Researcher: A glutamate sits among hydrophobic strand residues at this site on a cupin domain protein from Neisseriaceae.

The target: MKNIKIQLFAILISLSAAAAPAAETAQGTGKVFEGENYTVIRETLPKGKEIPRHNHPGHTLLVTQTKGRSVFLFDGGKRQELRPGSVLKADGSEYVAIKITADSEFVIVLVKDGAR

The starting nanobody: EVQLVESGGGVVQPGRSLRLSCAASGFTISRYGMHWVRQAPGKGLEWIGNINILGDTNYNPSLKSLVTISRDDSTNTLYLQMNSLRAEDTAIYYCARDYALLGPGYGNVAYFEYWGKGTLVTVSS

In silico complex, binder last:
Amino acid sequence: MKNIKIQLFAILISLSAAAAPAAETAQGTGKVFEGENYTVIRETLPKGKEIPRHNHPGHTLLVTQTKGRSVFLFDGGKRQELRPGSVLKADGSEYVAIKITADSEFVIVLVKDGAR
Amino acid sequence: EVQLVESGGGVVQPGRSLRLSCAASGFTISRYGMHWVRQAPGKGLEWIGNINILGDTNYNPSLKSLVTISRDDSTNTLYLQMNSLRAEDTAIYYCARDYALLGPGYGNVAYFEYWGKGTLVTVSS
């Protein structure tokens, strides 16, 4: 009973006042971290996979390729090949499609544009 | 193992509303883009819409006023609310899991990796 009362008081404040964790790590794929202004994604995609044309309005796209090889295709015939160690920065309003040319792993960060 | 199970289909009269559910297991639903797709008799797959990892929803423009997609993270469940149902809404309705990089998702459903088995909705006149 006392623990529930203490928890309710702390929970009612926690969305706005909770102490941030010190440092965090993540394993696995998908959305691994989400903050107020950013989302961090880890993906492992096999050779031959294609990600169809899409965009992320209102965000900056940051991609680090950690394994494999891929091609990022933008409108207007623009393309960027990524290898381990490559870092790509793109305006999220741009449409992009992706071809995985060797079994690949990525860390992707979507950052909300700072004015908003 | 990733599993998606749709439910809530059945026979409904035109003009009525129906809510479909998609129970996800083997993964946390909010970590991926989640989609609804349908296939009417004799037709190809038609993308309905998605909810992305940011919580934003996107819809096929031809269906936008008739459908609402939502997600309940506490039950790991995706929902499709359909209103003002018509005979042409008779279809098998599927939920599907996408990659986090896919945006509004309109168009090419061939790229979704995991699919449910579908639930049949019959709108009888």

Modeller: Every structure and binding outcome here is a computer prediction, not a measurement. Numbering runs sequentially along each chain, without an antibody scheme. Swaps are always in the binder.

Researcher: The first step is L54G, A100M and L101Y. Leu54 touches target Thr39 and Leu110, Ala100's backbone hydrogen-bonds to that glutamate, Glu43, and Leu101 meets target Ile108. Where does the variant land?

Modeller: Below the start in predicted binding, with no reliable placement. Lost leucine packing or crowding by larger residues could be responsible.

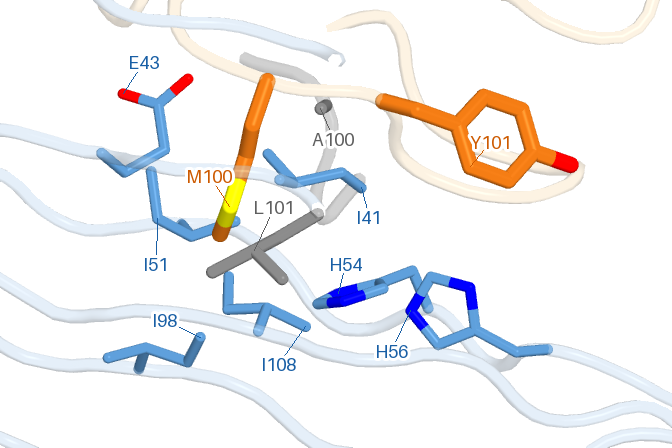
A100M and L101Y near target Glu43 and Ile108, with old side chains gray, new ones orange and target residues blue. Dashes in these pictures mark polar contacts in a single prediction; the text follows the consensus of the predictions, so the two can differ.

Researcher: How do R31T, Y32S and I53F alter the interaction? Arg31 hydrogen-bonds to target Thr29 and Lys31, Tyr32 to Thr29, and Ile53 contacts target Lys31 and Ile41.

Modeller: The predicted interaction is greatly diminished, and its geometry uncertain. Losing CDR1's side-chain hydrogen bonds may contribute.

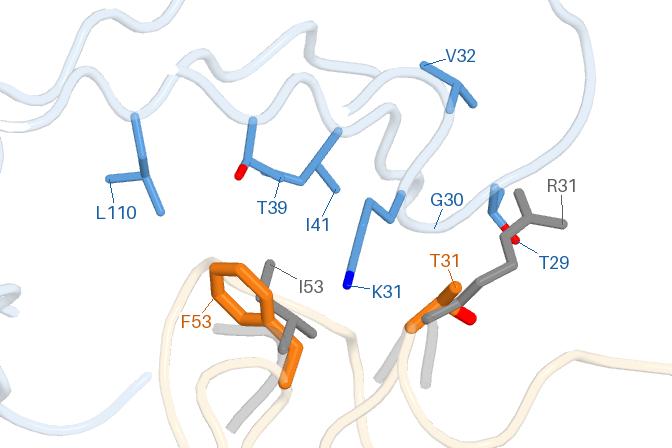
I53F and R31T near target Thr29, Lys31 and Ile41.

Researcher: Do Y32S, Y99I, L102I and G103Q affect binding? On the target, Tyr32 bonds to Thr29, Tyr99 covers Glu43 and Leu45, Leu102 meets Pro52, and Gly103 grazes His54.

Modeller: They seem to: predicted binding weakens sharply. Without a trustworthy pose, no contacts explain it, though Y32S recurs.

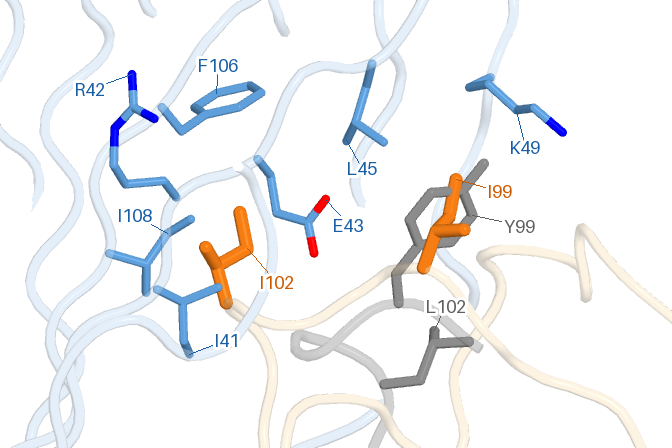
Y99I and L102I, overlaid on the earlier pose, near target Glu43 and Leu45.

Researcher: Where do T57I, L102H and P104G land? Only Leu102 has a steady partner, target Pro52.

Modeller: Above the start in predicted binding, making this the best design so far. His102 lies against target Ile51 and His54, Gly104 skims the surface, and Ile57 stays clear. Binder Leu101 gains a backbone bond to target Glu43 and contact with Ile98. Histidine and a more flexible loop may together seat CDR3 better.

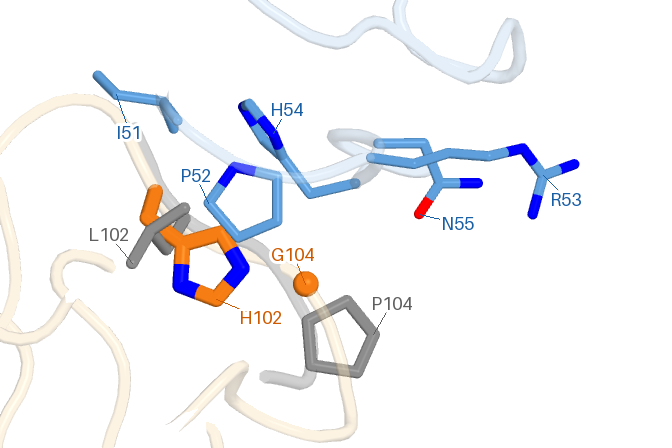
L102H and P104G near target Ile51, Pro52 and His54.

Researcher: From there, how do L101S and H102I alter the interaction? Leu101 nestles among target Glu43, Ile51, Ile98 and Ile108, and His102 against Ile51 and His54.

Modeller: It is predicted to diminish. Ser101 makes little contact, Ile102 moves to target Ile41, His56 and Ile108, and the shifted binder loses hydrogen bonds to target Lys31. Serine is probably too small and polar for those isoleucines.

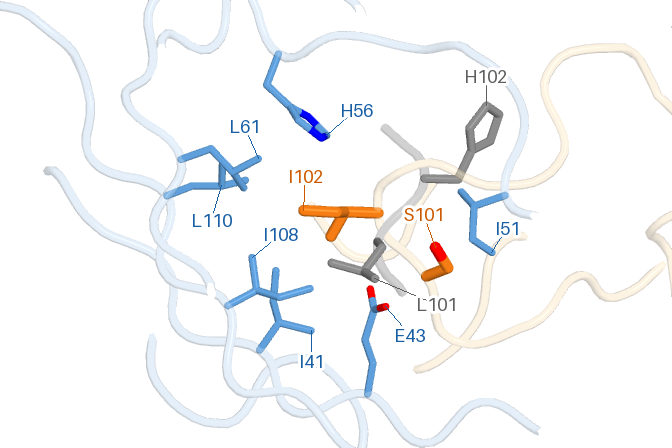
H102I and L101S near target Ile41, Glu43 and Ile108.

Researcher: Do R31W, A100K and L101M affect binding? Arg31 bonds to target Lys31, and the other two to target Glu43 through their backbones.

Modeller: Apparently: modelled binding is far weaker, with no dependable arrangement. Lysine near a glutamate looks attractive, but there may be no room.

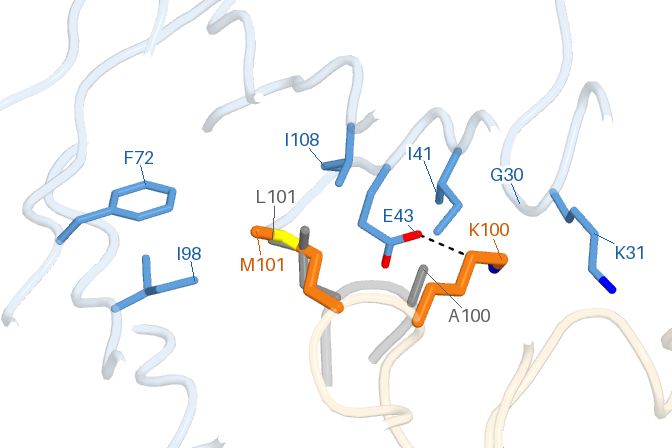
L101M and A100K near target Ile41, Glu43 and Ile98.

Researcher: Where do Y99L, A100V and L101I land? Tyr99 covers target Leu45, Lys49 and Ile51, while Ala100 and Leu101 bond to target Glu43.

Modeller: Below the best design so far, by prediction. Leu99 keeps target Leu45 and Lys49, Val100 trades its bond for Leu45 and Ile51, and Ile101 turns toward target Gly30 and Ile41. Branching next to the backbone may reposition the loop.

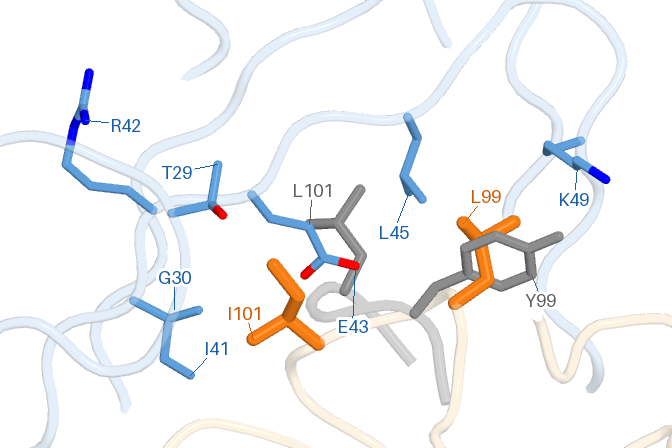
L101I and Y99L near target Ile41 and Leu45, with the old binder overlaid on the new pose.

Researcher: How do A100H, H102A and G103Y alter the interaction? On the target, Ala100 bonds to Glu43, His102 meets Ile51 and His54, and Gly103 brushes His54 through His56.

Modeller: The computed interaction is diminished. His100 bonds to target Glu43 and Tyr103 reaches target Pro52 and His54, but Ala102 hardly engages. The binder shifts and loses CDR1 hydrogen bonds, which probably outweighs the gains.

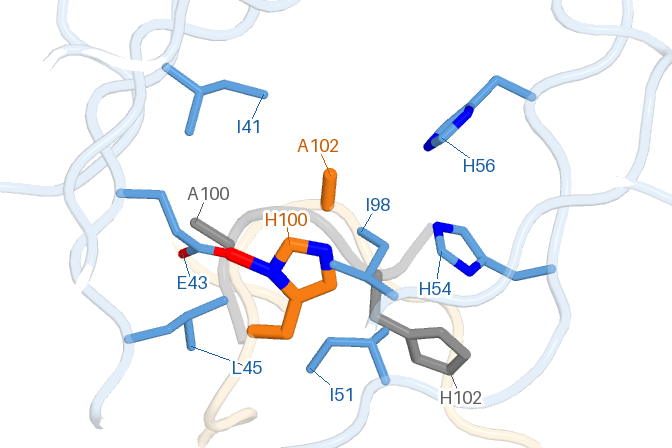
A100H and H102A near target Glu43, Ile51 and His54.

Researcher: Do S30Y, R31W, A100N and N108I affect binding? On the target, Ser30 and Arg31 bond to Lys31, Ala100 bonds to Glu43, and Asn108 touches Pro52.

Modeller: They seem to: predicted binding falls steeply, and no convincing complex emerges. Added bulk might obstruct the close backbone approach.

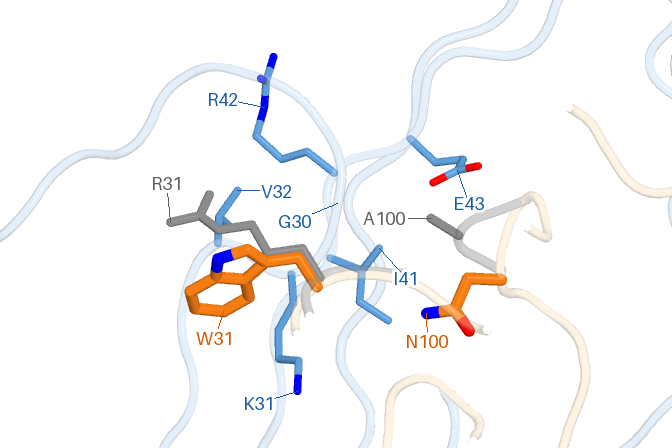
R31W and A100N near target Lys31 and Glu43.

Researcher: Where do Y32I, L101V and Y111V land? Tyr32 bonds to target Thr29, Leu101 sits among the target's isoleucines, and Tyr111 rests on target Glu50 and Pro52.

Modeller: Lower in predicted binding, with the placement unresolved. All three side chains shrink, so they may fall short of their partners.

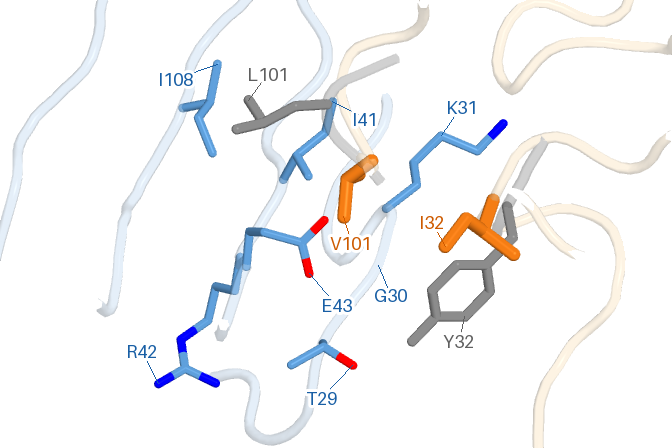
L101V and Y32I, overlaid on the earlier pose, near target Thr29 and Ile108.

Researcher: How do R31M, Y32R, G104S and Y111N alter the interaction? On the target, Arg31 holds Lys31, Tyr32 holds Thr29, Gly104 grazes His54 and Asn55, and Tyr111 covers Glu50 and Pro52.

Modeller: It is expected to weaken. Met31 still touches target Lys31 without hydrogen bonding, Arg32 disengages, Ser104 remains peripheral, and Asn111 bonds to target Glu50's backbone. The pose moves and binder Ala100 loses its bond, perhaps because CDR1 is less anchored.

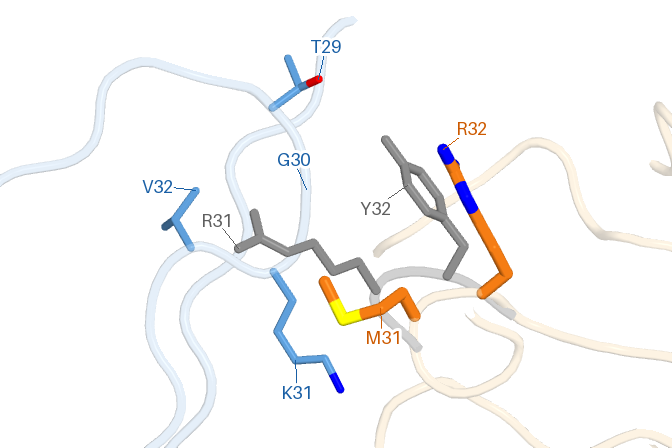
R31M and Y32R near target Thr29, Gly30 and Lys31.

Researcher: Do Y99I and N108K affect binding? Tyr99 lies on target Leu45 and Ile51 and hydrogen-bonds to Lys49, while Asn108 touches target Pro52.

Modeller: They don't appear to: predicted binding is about level, and neither is kept. Ile99 contacts target Glu43, Leu45 and Lys49, and Lys108 reaches target Arg53. The tyrosine's hydrogen bond seems dispensable.

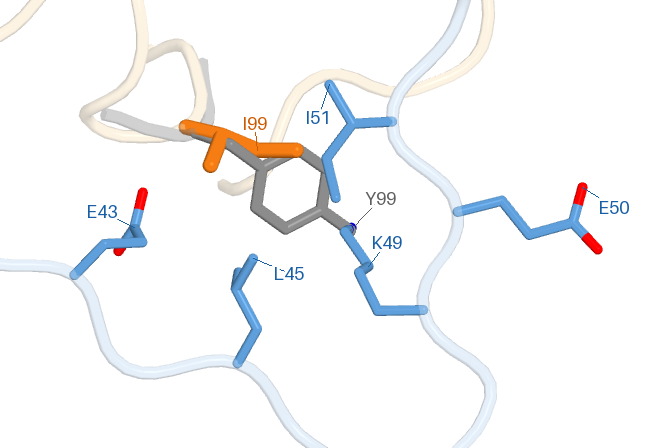
Y99I near target Glu43, Leu45 and Lys49.

Researcher: Where do D56I, Y99M, A110G and F112L land? Only Tyr99 has steady contacts, with target Leu45, Lys49 and Ile51.

Modeller: Higher in predicted binding, so all four carry forward. Met99 rests on target Leu45 and Ile51, Gly110 just reaches target Pro52, and Ile56 and Leu112 have no regular partners. The contacts don't explain the gain.

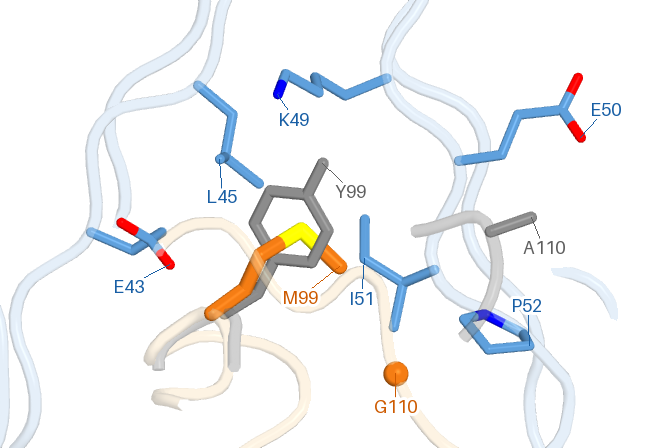
Y99M and A110G near target Leu45, Ile51 and Pro52.

Researcher: How do I53V and M99Y alter that design's interaction? Ile53 touches target Lys31 and Ile41, and Met99 target Leu45 and Ile51.

Modeller: The predicted interaction is enhanced, and both swaps stay. Val53 keeps its backbone bond to target Lys31 but leaves Ile41, and Tyr99 adds target Glu43 and Lys49. Binder Ala100 now meets target Gly30 and Ile41, and Leu101's backbone bonds to target His54. Smaller valine and broader tyrosine may jointly let CDR3 settle closer.

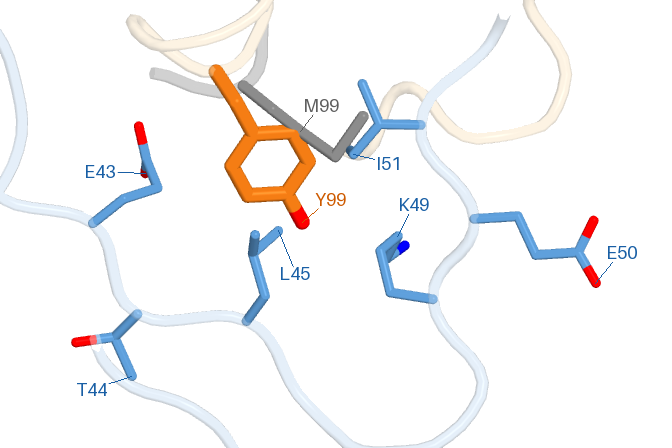
M99Y near target Glu43, Leu45, Lys49 and Ile51.

Researcher: Do H102L, V109P and G110R affect binding? His102 contacts target Ile51, Pro52 and His54, hydrogen-bonding to Pro52's backbone. The others have no steady partner.

Modeller: They seem to: computed binding weakens greatly. Leu102 keeps target Ile51 and His54 but loses that bond, and binder Glu113 loses its salt bridge to target Lys49. Pro109 and Arg110 make no lasting contact, yet could distort the loop.

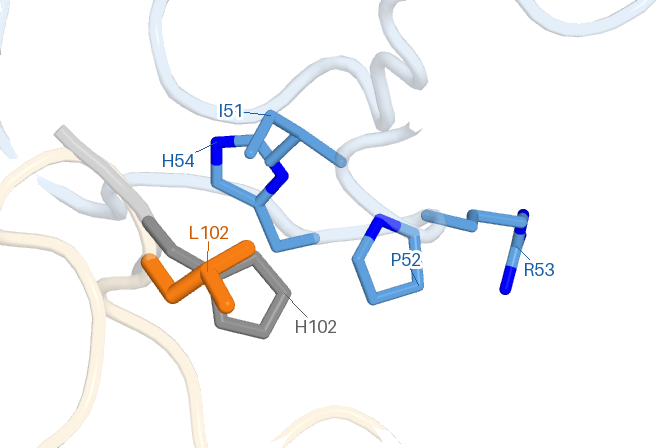
H102L near target Ile51, Pro52 and His54.

Researcher: Where do S30G, Y32V, Y99R and L101T land? On the target, Ser30 bonds to Lys31, Tyr32 to Thr29 and Leu101 to Glu43, His54 and His56, while Tyr99 covers the Leu45 patch.

Modeller: Far below the best design so far in predicted binding, with no credible pose. Several anchors are probably disturbed at once.

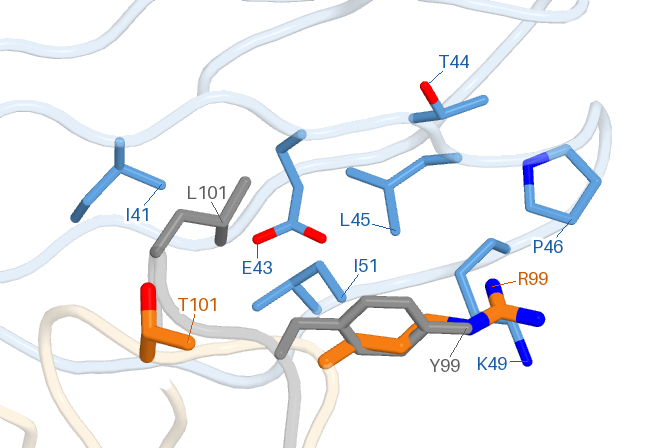
L101T and Y99R, overlaid on the earlier pose, near target Glu43, Leu45 and Lys49.

Researcher: Which design is best overall?

Modeller: The one carrying I53V, D56I, T57I, L102H, P104G, A110G and F112L. It is predicted to bind far better than the start, with a confidently modelled interface.

Its sequence: EVQLVESGGGVVQPGRSLRLSCAASGFTISRYGMHWVRQAPGKGLEWIGNINVLGIINYNPSLKSLVTISRDDSTNTLYLQMNSLRAEDTAIYYCARDYALHGGGYGNVGYLEYWGKGTLVTVSS

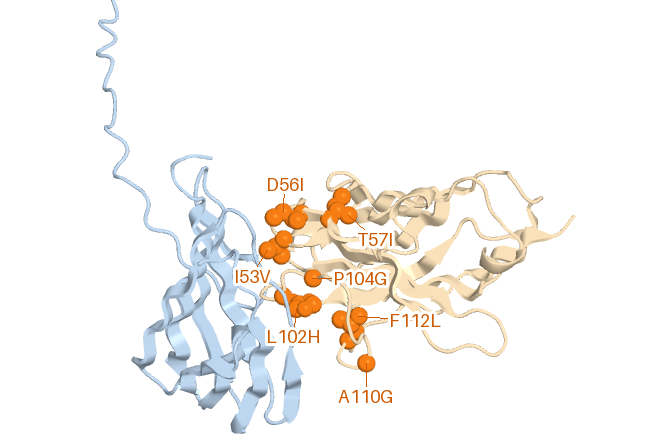
The whole final complex, target pale blue and binder pale orange, with side chains that differ from the start as orange spheres.

Researcher: What does this target want from a binder?

Modeller: Swaps always come in groups here, so individual preferences are inferences. The predictions favor binder Ser30, Arg31 and Tyr32 hydrogen-bonding along target Thr29 to Lys31, with binder Val53 alongside and Leu54 against target Thr39 and Leu110.

In CDR3, they favor a sizeable hydrophobic side chain at 99, with tyrosine in the best design and isoleucine or methionine apparently tolerated. Small Ala100 and hydrophobic Leu101 offer their backbones to target Glu43, while the leucine covers target Ile51 and Ile108. His102 combines packing with a hydrogen bond to target Pro52, Tyr111 covers target Ile51 and Pro52, and Glu113 pairs with target Lys49.

They disfavor combinations that replace binder Arg31, Tyr32, Leu101 or His102, or enlarge Ala100, even when new contacts appear elsewhere.